The target is an SRPBCC family protein.

Target sequence: MRGASSRTRTRVERTPGGRRLVVSRRISAPAAAAWDVLVSVADWPDWGPSVSGVRGVDGGIEAGSRGEVRVAGVWVPFSIETCDDESRRWTWRVAGVPATGHRVDPVGPERCSVSFEVPVLAGPYAAVCAVALRRIERLAKRRARG

Starting minibinder sequence: NNASYIYGGGLYRYQIIQALKSKDTREAVKKAFKEIVEILGLDEEEDREDEREIADVYVDLLEEEKKKLQ

Modelled complex:
Amino acid sequence: MRGASSRTRTRVERTPGGRRLVVSRRISAPAAAAWDVLVSVADWPDWGPSVSGVRGVDGGIEAGSRGEVRVAGVWVPFSIETCDDESRRWTWRVAGVPATGHRVDPVGPERCSVSFEVPVLAGPYAAVCAVALRRIERLAKRRARG
Amino acid sequence: NNASYIYGGGLYRYQIIQALKSKDTREAVKKAFKEIVEILGLDEEEDREDEREIADVYVDLLEEEKKKLQ
């Protein structure tokens, strides 16, 4: 039971683009491992509950990467707007619309916090992001073990 | 369901705008969250616990935004 000790937290944060509903999870894996999971398109279907396929990008994303994600049986175009390996944050547009932000913050050498930044008008999507965070934790732990 | 709406917020944008106009913003928000839970098949206890926390924080945020629009 996850009760009051849940490692997932939801809060409102100010960002350069305005206030966002931010869902974060502390995970027992290094920040670099979690970042690799977030930027490796091959992992997206494994942690993105809505994503069943990715094409048009191989390996890791970078700013300006363009491709398609398969969602609800259809291929939808995406473009990566920002992707900064130093700050470990990336943002994208999906079907021409600005979507979530994604961030990894180190907490210690073997721990980090992974966050989704959700626009206020897309708030219910934060529940999807919470599921994604639990999946990202599993994948990041696997990568850290080898 | 159109998953591009989910990522872009289109589906939720309309519903959230209606919730801001609603007399009972809390109920409208919880209905939207229930729909997303059902679409994704989120039936584990930790999924519901996270959804509950998100919904509570989000309702408070929308009530604040609603006051600014009045």

Every structure and binding effect described here is computed, and none has been measured.

Does Y7F, which removes a hydroxyl from binder helix 1, affect binding?

Prediction: Binding is essentially unchanged. Phe7 touches the same target residues as Tyr7: Ser50, Val51, Val71, Trp92, Val94 and Tyr125. The ring alone appears sufficient for this mostly nonpolar patch. The starting sequence remains the best design so far.

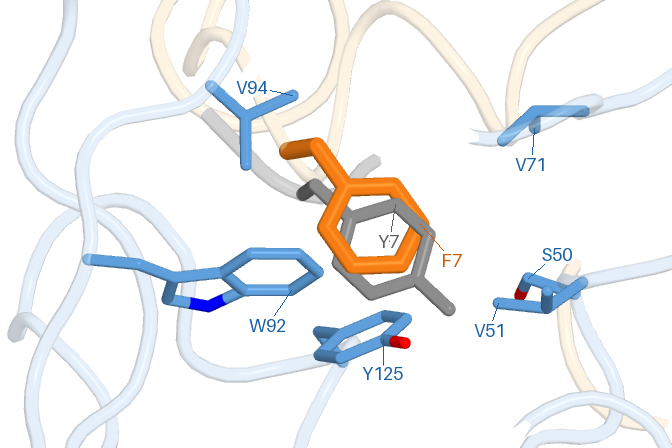
Y7F beside target Ser50, Val71, Trp92 and Tyr125, with the old side chain gray, the new one orange and target residues blue. Here and below, any dashes link polar atoms that lie close in one sampled model; the text counts only contacts that most of the models share.

What happens when I6G removes the neighboring side chain?

Prediction: The calculation has no real preference. Binder Ile6 rests against target Tyr125, whereas Gly6 makes a backbone hydrogen bond to target Ser50. Either the exchange is even or the isoleucine contributes little. Ile6 stays.

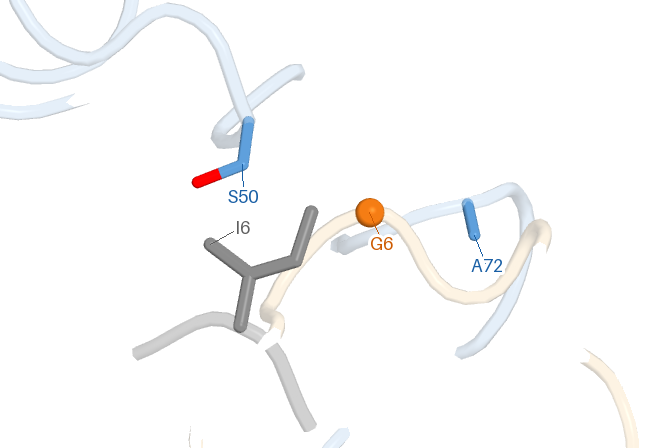
I6G near target Ser50 and Ala72, with the old binder overlaid on the new pose.

How does a longer side chain in helix 1, A3M, fare?

Prediction: It is neither favored nor disfavored. Binder Ala3 touches target Val71, while Met3 finds no lasting partner. That small contact seems dispensable, and the mutation is not kept.

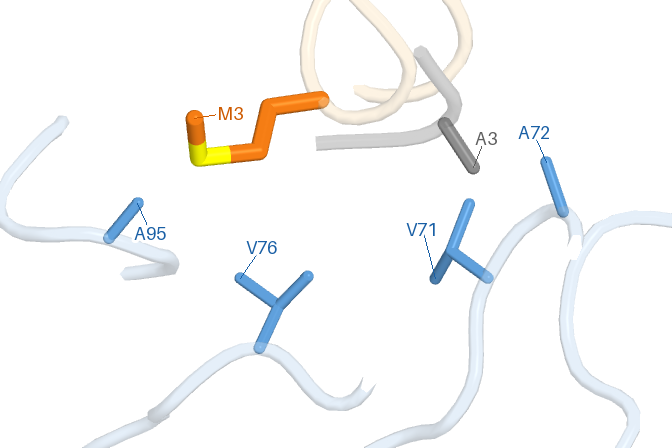
A3M with target Val71, Ala72, Val76 and Ala95.

What about I6T + F33S + E65H, spread over helices 1, 3 and 4?

Prediction: The calculation disfavors this variant. Binder position 6 loses target Tyr125, Ser33 only grazes target Pro124 where Phe33 covers Pro124 and Ala127, and His65 gives up the salt bridge to target Arg19. Lost nonpolar packing and lost charge pairing could both contribute.

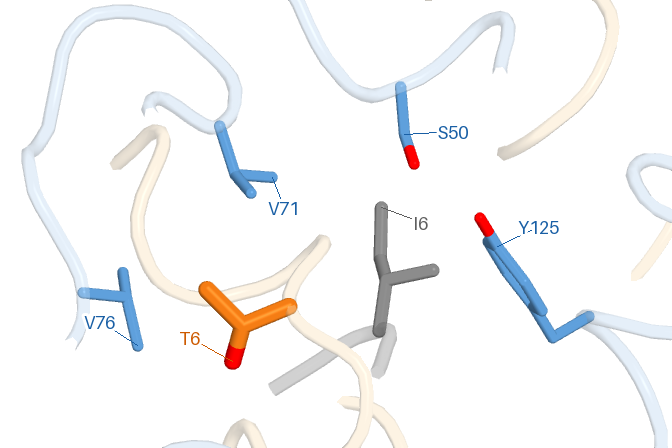
I6T among target Ser50, Val71, Val76 and Tyr125.

How does the binder respond to R13S + E49W + L62Y, in helices 2 and 4?

Prediction: These mutations are predicted to impair binding severely. Beforehand, binder Arg13 lies against target Leu121, their backbones hydrogen-bonded, while Glu49 and Leu62 hardly reach the target. The variant cannot be placed reliably, so contacts cannot identify the cause.

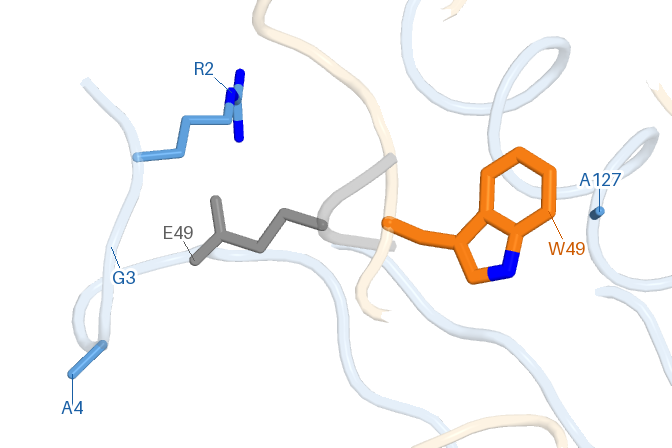
E49W near target Arg2, Gly3 and Ala4, with the variant overlaid on the earlier design's pose.

What does a negative charge in helix 4, L61E, do?

Prediction: It is expected to impair binding. Binder Leu61 sits against target Val12 and Val120. Glu61 keeps Val12 and gains a salt bridge to target Arg19, but loses Val120, and hydrogen bonds elsewhere to the target backbone at Thr10 and Leu121 disappear. The new charge pair apparently cannot replace a hydrophobic side chain between valines.

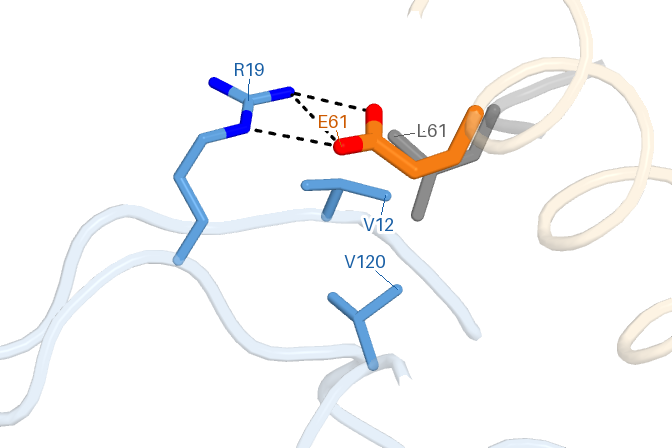
L61E with target Val12, Arg19 and Val120.

Where does L40M + E49W + D50L, in helices 3 and 4, leave the design?

Prediction: The combination is disfavored by the calculation. Binder Met40 adds target Pro49 and Ser50 to its Val128 contact, and Trp49 merely brushes target Ala4. Leu50 touches target Thr8 and Ala130 but lacks Asp50's salt bridge to target Arg134, while binder Glu53 lets go of target Thr10. The polar losses may outweigh the added packing.

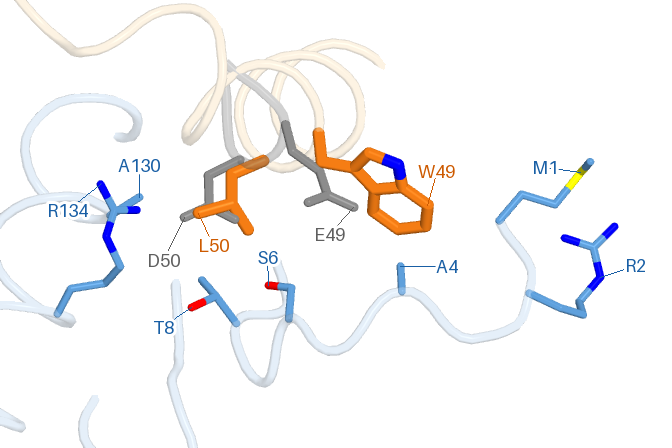
D50L + E49W near target Arg2, Ala4, Thr8, Ala130 and Arg134.

What follows from F33L, an aromatic-to-aliphatic swap in helix 3?

Prediction: F33L is predicted to improve binding and joins the best design so far. Leu33 keeps target Pro124 but releases target Ala127, which binder Ile54 now touches. Binder Arg13 loses its backbone hydrogen bond to target Leu121. A smaller hydrophobic residue may let the helices settle better, though the contacts alone do not clearly explain the gain.

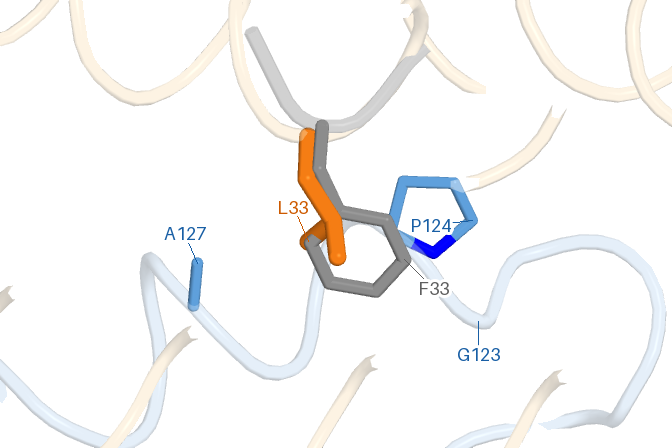
F33L beside target Gly123, Pro124 and Ala127.

With Leu33 in place, does N2L at the start of helix 1 matter?

Prediction: Computed binding stays about level. Binder Asn2 has no stable partner, and Leu2 reaches target Val71. A nonpolar contact so near the chain end seems to be worth little, and Asn2 is retained.

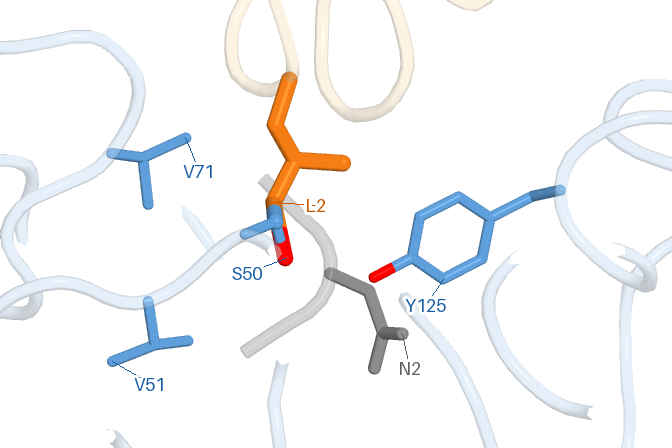
N2L near target Ser50, Val71 and Tyr125, with the old binder overlaid on the new pose.

What is the effect of S4W + E46D + Y58Q, in helices 1 and 4?

Prediction: The calculation strongly disfavors it. Binder Tyr58 nestles among target Leu21, Val120, Gly123 and Pro124 and hydrogen-bonds to the backbone of Val120 and Gly123. Gln58 retains only packing against Gly123. Binder Asp46 loses the salt bridge that Glu46 makes to target Arg25, Trp4 just skims target Ala95, and the binder shifts. Losing the tyrosine is a plausible cause, but it is not tested alone.

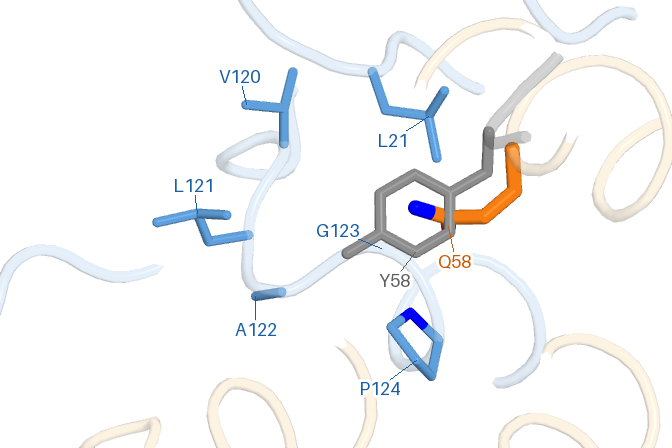
Y58Q among target Leu21, Val120, Gly123 and Pro124.

Does N1F + N2M + I6L, at the binder's amino terminus, change anything?

Prediction: No appreciable effect on binding is expected. In the best design so far, none of these positions holds a steady target contact, and their hydrophobic replacements make none either. The mutations are dropped.

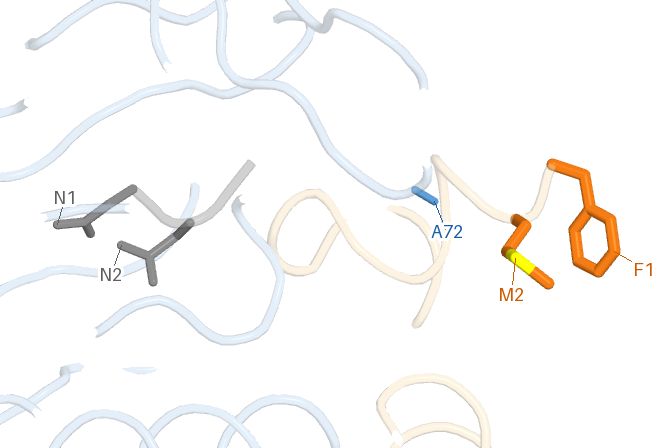
N1F + N2M near target Ala72, with the old binder overlaid on the new pose.

How does S4F + Y5F + D50Q, in helices 1 and 4, compare?

Prediction: The calculation rates it about equal, so it is not adopted. Binder positions 4 and 5 remain without steady partners. Gln50 keeps target Thr8 and Ala130 and exchanges the salt bridge to target Arg134 for a hydrogen bond to target Ser6. One polar interaction may be compensating for another, something leucine cannot offer here.

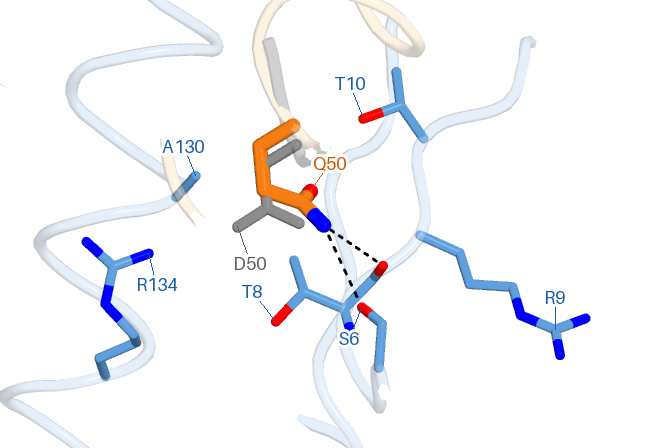
D50Q with target Ser6, Thr8, Ala130 and Arg134.

And the aromatic set Y5F + Y7F + R13Y, in helices 1 and 2?

Prediction: Modelled binding hardly moves. Binder Tyr7, by now touching only target Val71, gives way to a phenylalanine that also reaches target Ser50, Val51 and Val94. Tyr13 loses Arg13's contact with target Leu121, and position 5 stays unengaged. These changes may cancel or may each be minor, and none is kept.

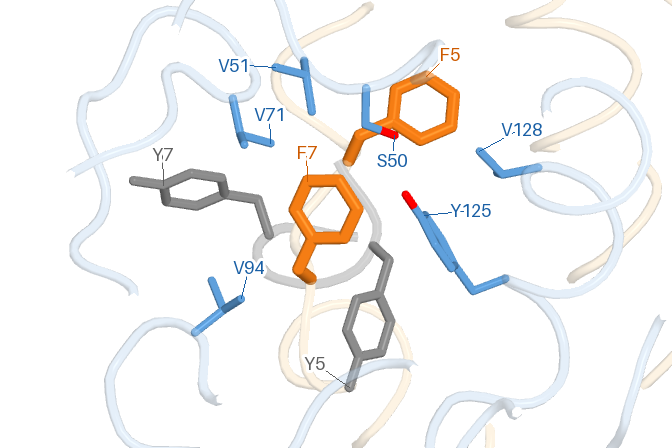
Y7F + Y5F near target Ser50, Val51, Val71 and Val94, with the old binder overlaid on the new pose.

What if D47I + E51L + E65I replaces acidic residues along helix 4?

Prediction: This variant is favored by the calculation and becomes the best design so far. Binder Ile47 trades Asp47's salt bridge to target Arg134 for packing against target Ala127, Ala130 and Val131. Leu51 also meets Ala127, where Glu51 has no steady contact, and binder Leu42 joins it as Ile54 withdraws. Position 65 only grazes the target either way. Aliphatic side chains plausibly suit this nonpolar face of the target helix better than carboxylates, although no single mutation can take the credit.

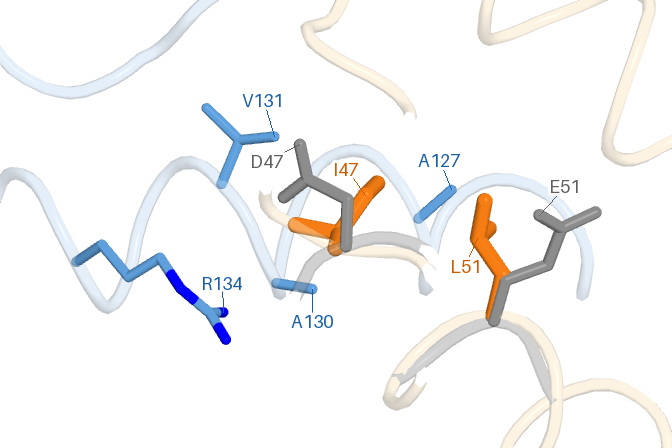
D47I + E51L beside target Ala127, Ala130, Val131 and Arg134.

On that background, what does A32Y + E53W + Y58I do in helices 3 and 4?

Prediction: It is predicted to impair binding greatly. Binder Ile58 keeps target Leu21 and Gly123 but loses Val120, Pro124 and the backbone hydrogen bond. Tyr32 makes less contact with target Pro124 than Ala32 does, and binder Ile36 comes away from the target helix. Trp53 preserves the hydrogen bond to target Thr10 but not the salt bridge to target Arg2. An underfilled site at 58 and crowding at 32 are both possible causes.

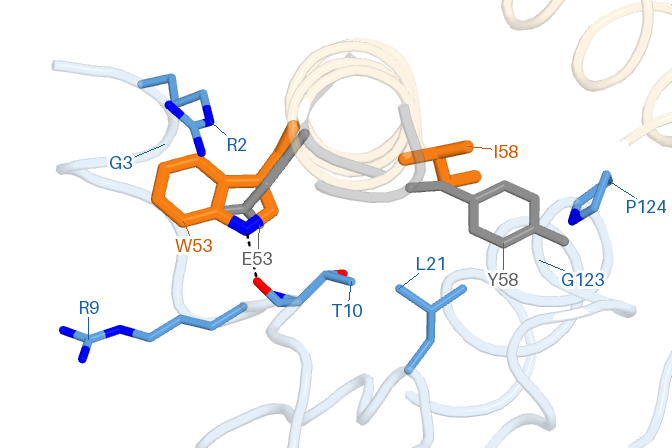
Y58I + E53W with target Arg2, Thr10, Leu21, Gly123 and Pro124.

What happens when E53Q alone neutralizes that helix 4 glutamate?

Prediction: The calculation is indifferent, and Glu53 stays. Gln53 still lies against target Arg9 and Thr10 and hydrogen-bonds to the Thr10 backbone. The salt bridge to target Arg2 is gone, which suggests that the charge is not essential.

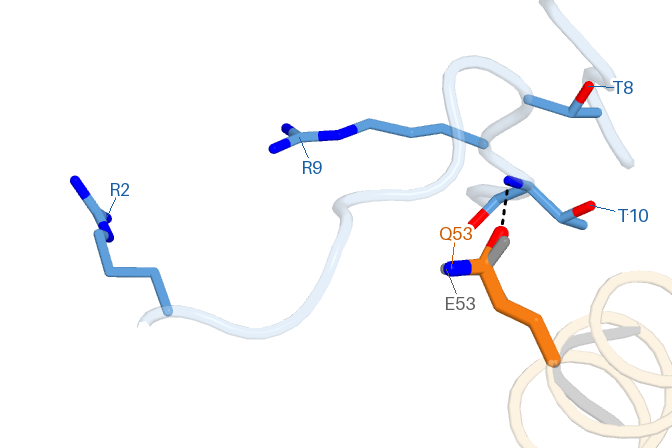
E53Q beside target Arg2, Thr8, Arg9 and Thr10.

How does I47V + D50K + Y58I, all in helix 4, turn out?

Prediction: It is heavily disfavored by the calculation. No trustworthy arrangement of the complex emerges, so only the old contacts offer clues. Binder Val47 shortens a side chain that rests on the target helix, Lys50 puts a positive charge where Asp50 pairs with target Arg134, and Ile58 again removes the tyrosine's ring and hydroxyl. Any of these could contribute.

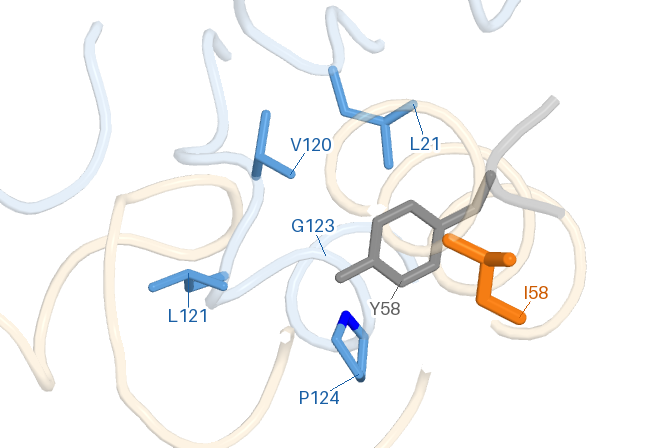
Y58I near target Leu21, Val120, Gly123 and Pro124, with the variant overlaid on the earlier design's pose.

What does I16Y, a larger side chain in helix 2, bring?

Prediction: The mutation is predicted to improve binding and is kept. Binder Ile16 touches target Leu121 and Pro124, while Tyr16 lies against Val120 and Leu121. Nearby, binder Tyr12 gains target Ala122 and Tyr125, although binder Ile36 loses Tyr125 and, along with Leu40, target Val128. Better coverage of the target's nonpolar loop may outweigh those losses.

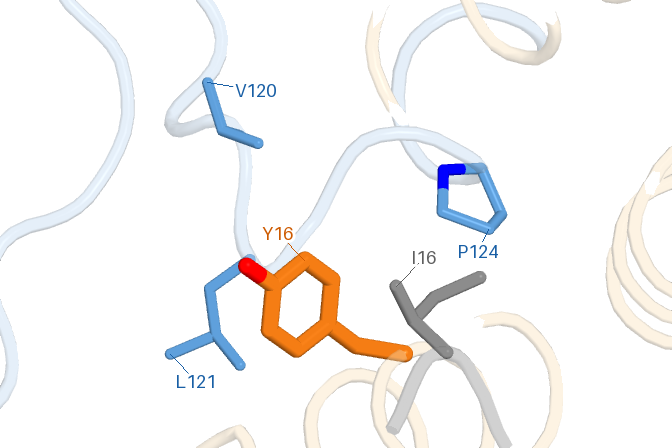
I16Y with target Val120, Leu121 and Pro124.

The best design overall carries I16Y + F33L + D47I + E51L + E65I. The calculation strongly favors it over the start, and its interface is modelled with confidence.

Final sequence: NNASYIYGGGLYRYQYIQALKSKDTREAVKKALKEIVEILGLDEEEIREDLREIADVYVDLLEEIKKKLQ

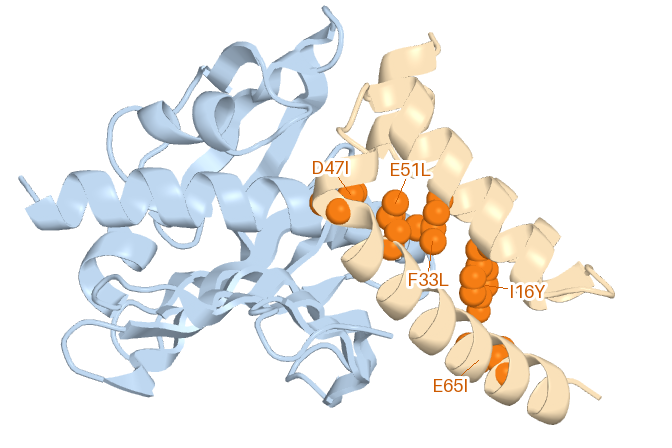
The whole final complex, with the target pale blue, the binder pale orange and side chains that differ from the start as orange spheres.

The predictions favor a binder that covers the target's nonpolar loop and helix from Val120 to Val131. Binder Tyr12 and Tyr16 lay aromatic rings against the loop, leucine is preferred to phenylalanine at position 33 against target Pro124, and aliphatic Leu42, Ile47 and Leu51 gather around target Ala127. Binder Tyr58 looks like an anchor, combining ring packing with a hydrogen bond to the target backbone. Every variant lacking it is strongly disfavored, though each also carries other mutations. Binder position 61 does better with leucine than with glutamate between target Val12 and Val120.

Along the polar edge, the predictions support hydrogen-bonding side chains at binder positions 50 and 53, near target Arg134 and Thr10, with glutamine tolerated at either. Helix 1 accepts many mutations but shows no gain from added hydrophobic bulk. The changes to avoid are replacing Tyr58, giving up nonpolar packing to gain a salt bridge and, less certainly, placing serine at binder position 33 or leucine or lysine at position 50.